# Exploring a nanobody against a PilT domain protein

The target, a PilT domain protein from Terriglobia: MSGPFVLDASLTLSWAFDDEAAPFAVHILRSLETVHAVAPALWPFEVASVLAVAERRGRINTGQQAEFLERLRMLPILIENRPAAWLAQQILPLARRYRLSGYDAAYLELAIREALPLATLDGDLRVAAIEAGVPLIDAQL

The starting nanobody, numbered sequentially: QVQLVESGGGLVQAGGSLRLSCAASGSISQFLLVGWYRQAPGKQRELVAAILYKGGPVYADSVKGRFTLSRDNAKNTVYLQMNSLKPEDTAVYYCNVFSGTSYWGQGTQVTVSS

Modelled complex:
């Protein structure tokens, strides 16, 4: 992997929890030693939301959450942000065209605008990326 | 800074077993990734097995079903149980921990003879 990529929240959270993170998730995490990731401003809200639900379900405790978040802070994940109204105008057509949530479409929009490949475990987002001509990061397993 | 010391390598006949250990000088539970890589002569270092923060073990396809990764957080030690060894498993095996920066052990040689 030679350059930056767009990182989605589903892949990020695979680093926290059991058994969904094939060697692909390990590969992406390891790549951050030499390259950086970019994520939209909603990324931290999604991470926090999933961790809160996981805590209520007993999958993680508050000490483990704090530990995981501290480790994420040490990774080169850059948050990209644009004026809200402008960004919504860019996201909405993509959400409509590719039948995505606004959240998923924000990742696709960032990948298109910055001409970056996308790293995601989300099946709908992967299909949309293929249709839109956005390269997907694939780990050779 | 964390120091990693591997042990348990050696010479073994095909079909045999070895158990590698990696003792860490500090807590391994703090890392997002803990695992083993290997490097055969003339080849690039490759993933063998890893554990993500709260995830279960992840294995390279070439070792699935034969190798088992485990850890003992109380002892700050990671284990790789290698069964049904093949000559193709011959390599230097490196313990690795990662959270943005990697720490590597010195490596332990595993040689599998025909």

The site is mostly helical. The binder's CDR1 and CDR3 meet target L29 and R30, its CDR2 stretches from target W15 and V26 to E67 and F68, and its framework touches target V26 and R30. All structures and outcomes here are computed, not measured. Each mutant is compared with the best design so far, the incumbent, and replacements always refer to the binder.

## K54->D + G100->R

What does K54->D + G100->R do to predicted affinity? It reduces it sharply. In the incumbent, K54 in CDR2 makes a backbone hydrogen bond with target A16 and rests against target Q64, while G100 in CDR3 hardly reaches the target. The mutant cannot be placed reliably, and either replacement could be responsible.

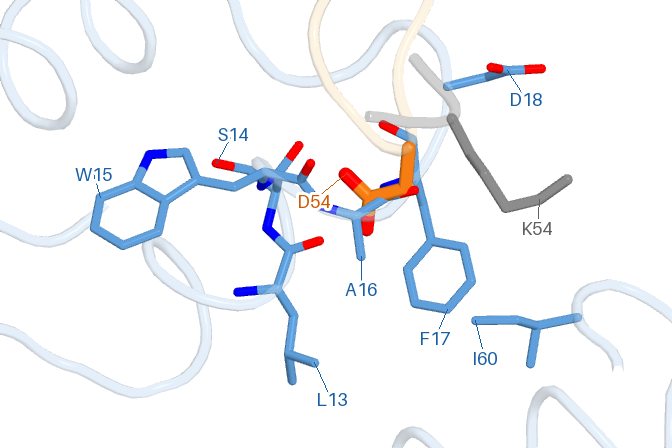
K54->D laid onto the incumbent's pose near target A16 and F17, with the old side chain gray, the new one orange and the target blue. These views use one predicted model apiece and draw its polar contacts as dashes; the text follows the consensus of the predictions, so the two can differ.

## V58->A

Does V58->A leave predicted binding intact? Yes, and it improves it. Valine in CDR2 touches target A22, P23 and V26, whereas alanine meets A21 and A22. The smaller side chain may let this loop settle closer. This mutant becomes the incumbent.

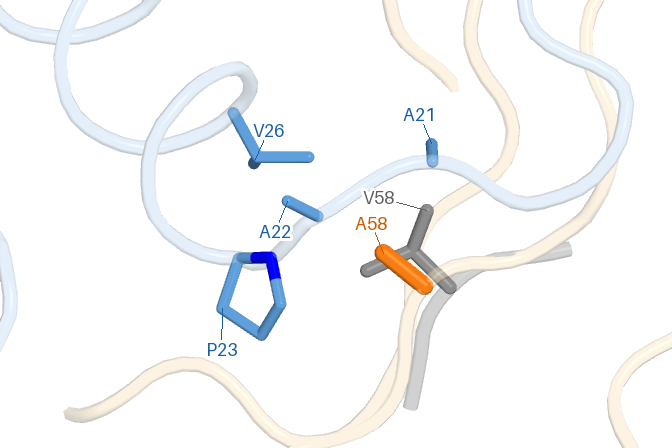
V58->A beside target A21, A22, P23 and V26.

## L52->N

Is L52->N an upgrade for modelled binding? No, it's a steep downgrade. Leucine in CDR2 lies against target W15, A21 and V26, and with asparagine no dependable pose emerges. In this incumbent, those nonpolar contacts seem hard to spare.

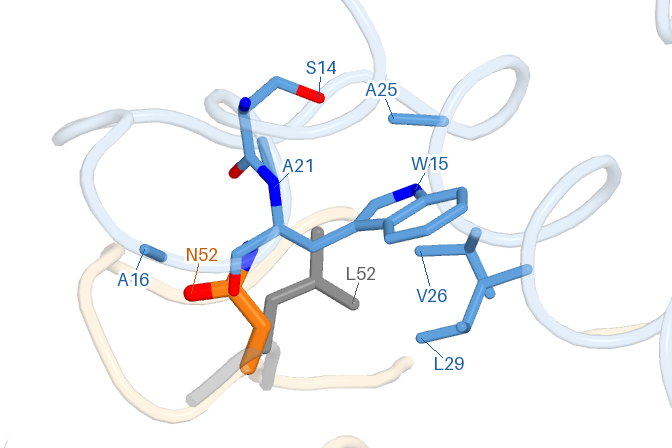
L52->N laid onto the incumbent's pose near target W15, A21 and V26.

## Y53->N + A58->V

What does Y53->N + A58->V do to expected affinity? It lowers it greatly, leaving the pose uncertain. Y53 in CDR2 hydrogen-bonds to target E67 and the W15 backbone, and its ring covers E67 and F68. Losing that ring probably matters, though the mutant also undoes the helpful alanine at 58.

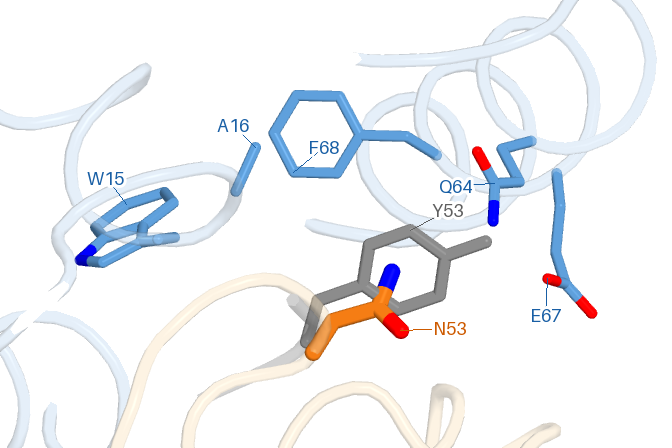
Y53->N laid onto the incumbent's pose near target W15, E67 and F68.

## L52->N + A58->V

Does predicted binding survive L52->N + A58->V? No, it is badly impaired, with no trustworthy pose. Restoring valine near target A22 evidently does not compensate for losing leucine against target W15 and V26.

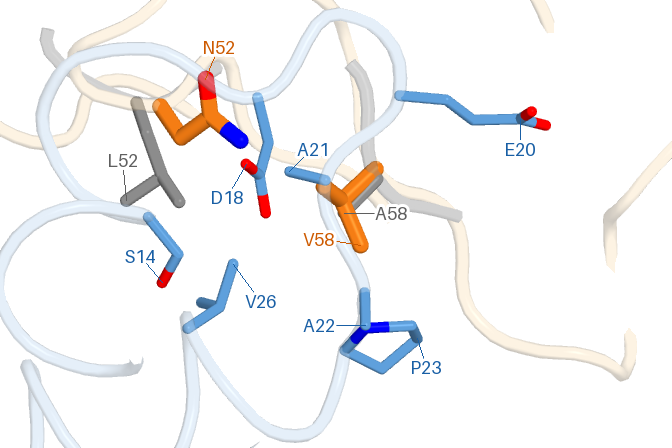
L52->N + A58->V laid onto the incumbent's pose near target A21, A22 and V26.

## G100->F + S102->R

Is G100->F + S102->R a predicted upgrade? No, it's a large downgrade, and the binder's placement is unclear. Serine in CDR3 hydrogen-bonds to target R30 and E33. Arginine might be repelled by R30, or phenylalanine might crowd the space near target L75.

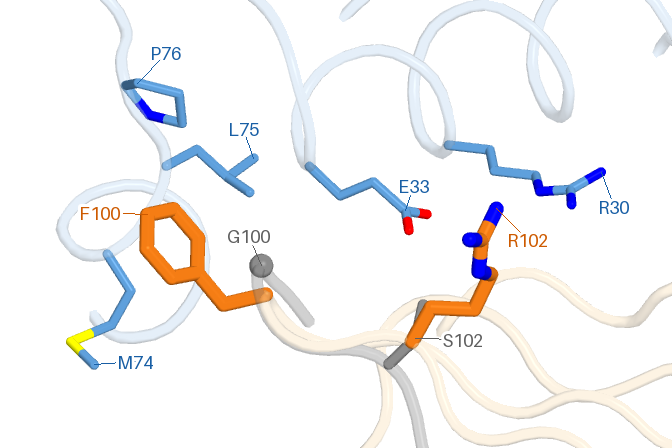
G100->F + S102->R near target R30, E33 and L75.

## L33->R + Y53->L

How does L33->R + Y53->L affect computed affinity? It cuts it severely, with no reliable pose. L33 in CDR1 nestles against target V26, L29 and R30, a likely poor home for a positive charge. The mutant also removes the ring from target F68, so the blame cannot be assigned.

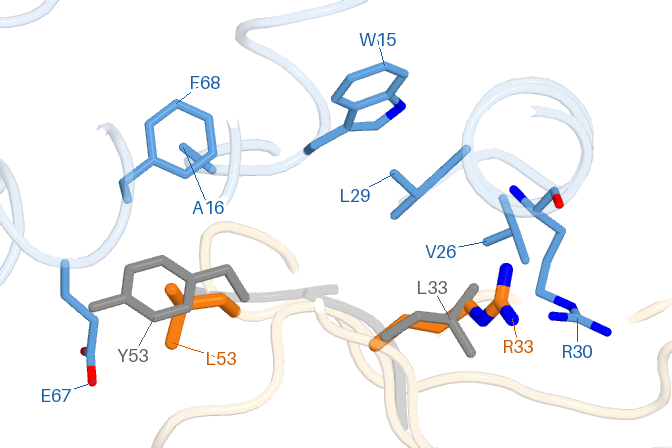
L33->R + Y53->L laid onto the incumbent's pose near target V26, R30 and F68.

## Y53->F + S99->L

Does Y53->F + S99->L preserve predicted binding? Yes, and it strengthens it. Phenylalanine gives up the hydrogen bonds to target E67 and W15 but contacts A16, Q64 and R71 as well as E67 and F68. In CDR3, leucine leans on target R71 and M74, which serine only grazed. Added nonpolar contact plausibly explains the gain, and both replacements enter the incumbent.

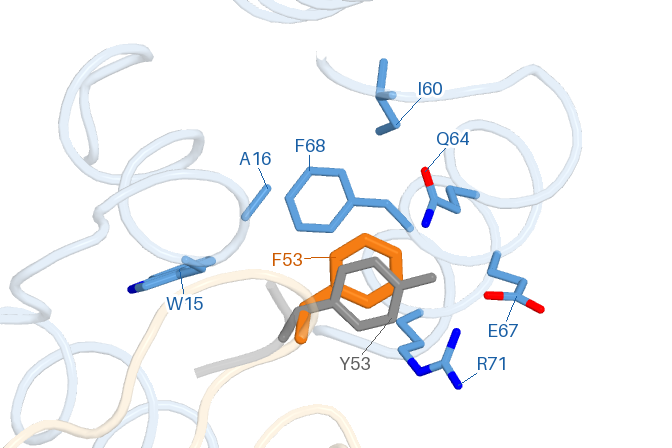
Y53->F among target A16, Q64, E67, F68 and R71.

## L52->N + K54->L

Is L52->N + K54->L an upgrade for expected binding? Yes, it is. Asparagine leaves target V26, keeps W15 and A21, and hydrogen-bonds to the backbone of S14 and F17. Leucine trades lysine's hydrogen bond with the target R59 backbone for one with A16, and fits against A16, F17, I60 and Q64. Binder F53 also regains the backbone bond to target W15.

Why does asparagine now fare differently? Perhaps L54, or the earlier F53 and L99, holds the binder where those hydrogen bonds can form. Both new replacements are carried forward.

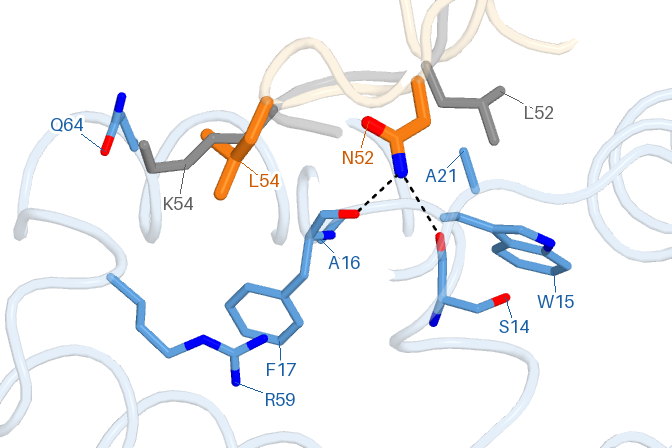
L52->N + K54->L near target S14, W15, A16, F17 and Q64.

## L33->W + N52->S

What does L33->W + N52->S do to modelled affinity? It reduces it drastically, and the pose becomes doubtful. Tryptophan may be too large for leucine's place against target V26 and L29, and serine may be too short to bridge the target backbone at S14 and F17.

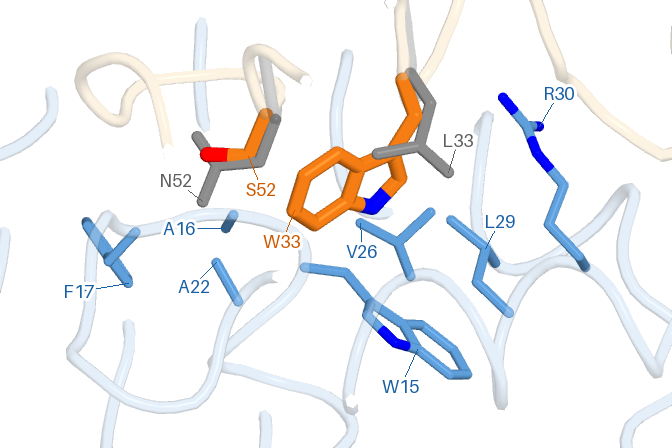
L33->W + N52->S near target F17, V26 and L29.

## G56->S + P57->I

Does G56->S + P57->I leave predicted binding intact? No, it impairs it. Both original CDR2 residues only brush target D18 and A21. Serine remains marginal, isoleucine makes no lasting contact, and binder N52 loses its contact with target A21. Glycine and proline may serve mainly to shape the loop.

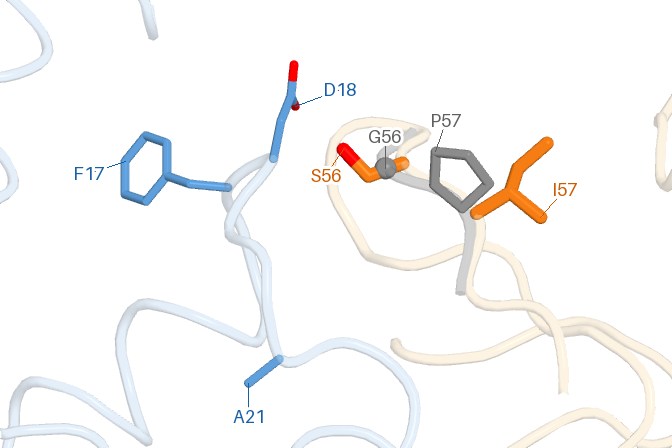
G56->S + P57->I near target F17, D18 and A21.

## A58->R + S102->I

Is A58->R + S102->I a computed upgrade? No, it's a major downgrade, without a credible pose. Arginine may not fit where alanine meets target A21, A22 and P23, and isoleucine has no hydroxyl to offer target E33.

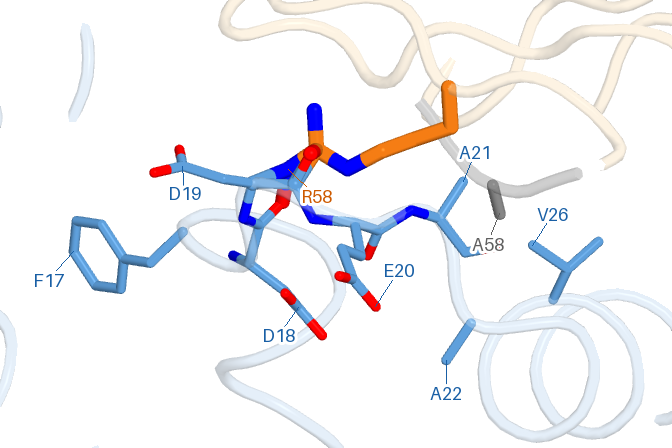
A58->R near target E20, A21 and A22.

## S29->T

What does S29->T do to predicted affinity? It leaves it about the same. Serine in CDR1 skims target E67, and threonine skims E67 and R71, so the extra methyl seems to find little to hold. The incumbent keeps serine.

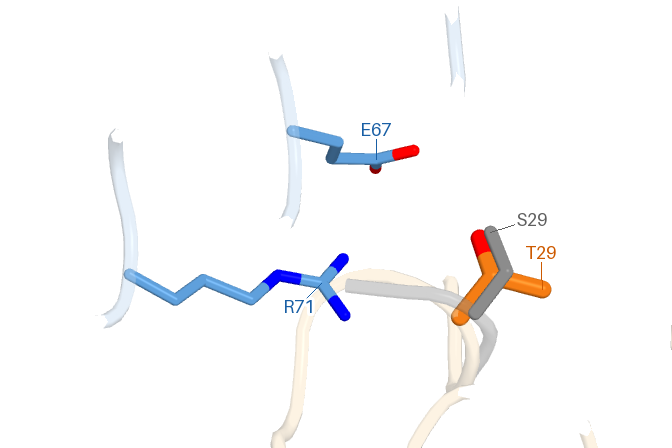
S29->T beside target E67 and R71.

## A50->D

Does modelled binding hold up under A50->D? No, it suffers greatly. Alanine in CDR2 sits against target V26, while aspartate scarcely touches it. Binder L47 also loses target P23, and binder N52 loses target A21 and its bond to F17. A charge facing this nonpolar patch probably unsettles its neighbors.

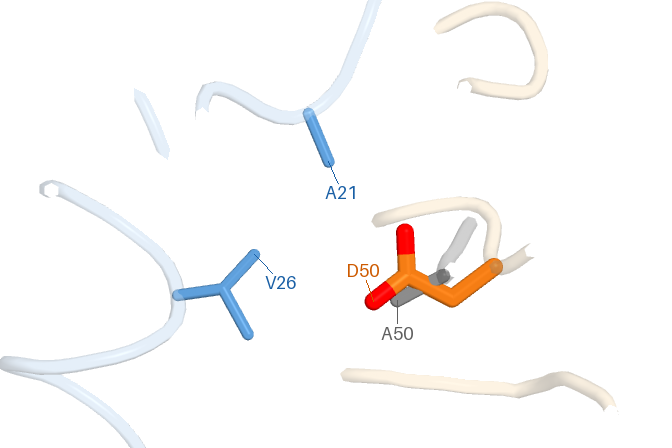
A50->D near target A21 and V26.

## L99->V

Is L99->V a predicted upgrade? No, it's a big downgrade. Leucine rests on target R71, but valine only grazes R71 and M74, much as serine did. Reach seems to matter here, beyond simply being nonpolar.

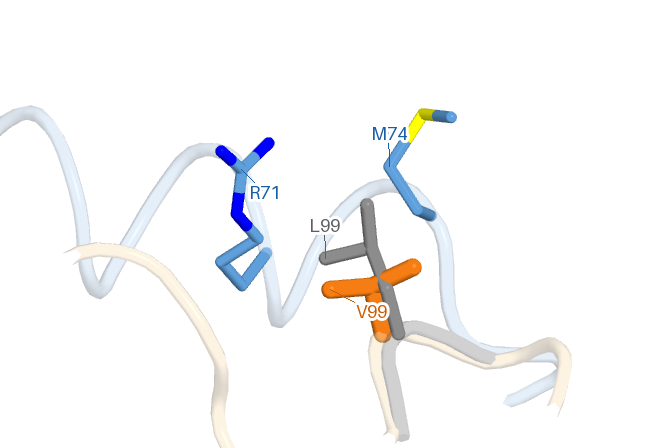
L99->V beside target R71 and M74.

## L33->Y + N96->P

What does L33->Y + N96->P do to expected affinity? It lowers it steeply, leaving no convincing pose. Tyrosine may crowd target V26, L29 and R30. N96 has little contact with target R30, but proline could distort the base of CDR3.

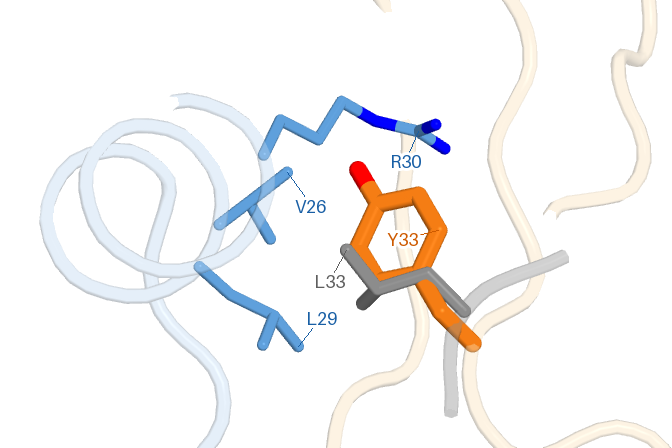
L33->Y laid onto the incumbent's pose near target V26, L29 and R30.

## N52->F + G56->M

Does N52->F + G56->M leave predicted binding intact? No, it impairs it badly. Phenylalanine contacts target W15, A22, A25, V26 and L29 but forfeits asparagine's hydrogen bonds, while methionine only brushes target D18. Binder L54 loses its packing against target A16 and F17, suggesting that the added bulk displaces CDR2.

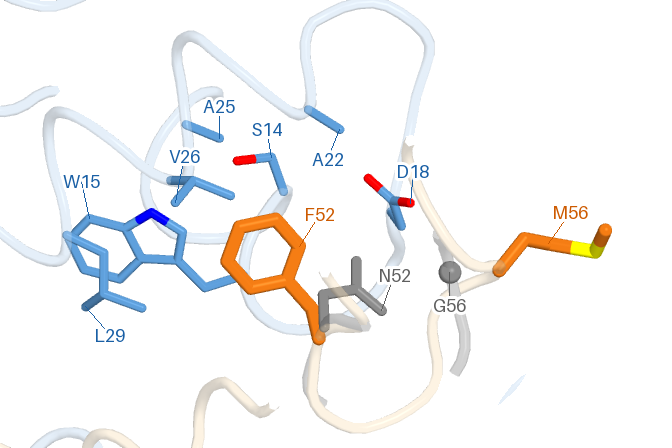
N52->F + G56->M near target W15, D18, V26 and L29.

## What this target wants

The best design carries L52->N + Y53->F + K54->L + V58->A + S99->L and is predicted to bind far better than the start, with a confidently modelled interface.

Its sequence: QVQLVESGGGLVQAGGSLRLSCAASGSISQFLLVGWYRQAPGKQRELVAAINFLGGPAYADSVKGRFTLSRDNAKNTVYLQMNSLKPEDTAVYYCNVFLGTSYWGQGTQVTVSS

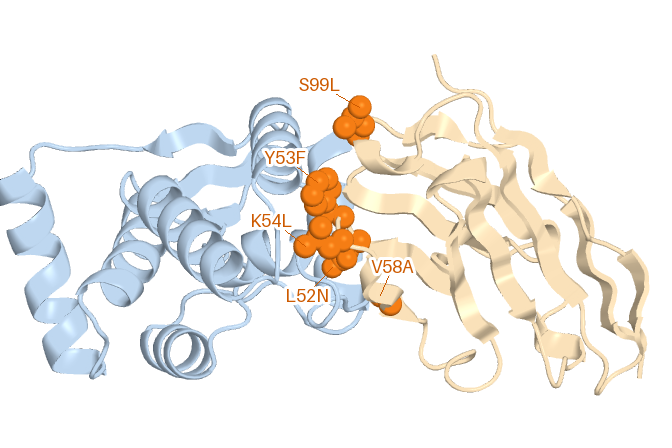
The final complex, target pale blue and binder pale orange, with side chains that differ from the start as orange spheres.

The predictions favor a closely fitted CDR2: small nonpolar residues at 50 and 58 against target A21 to V26, an aromatic ring at 53 over target F68, and leucine at 54 against target F17 and I60. Asparagine at 52, bonding to the target backbone, is favored only in the setting that includes F53, L54 and L99.

Elsewhere, they favor leucine's reach at 99 toward target R71. The best design also keeps binder L32, L33 and F98 around target L29, binder Y37 bonded to target R30, and binder S102 bonded to target E33.

The predictions argue against aspartate at 50 and valine at 99. Less certainly, since these come from paired replacements, they discourage bulk or charge at 33 and 58, a ring at 52, and losing G56, P57 or S102.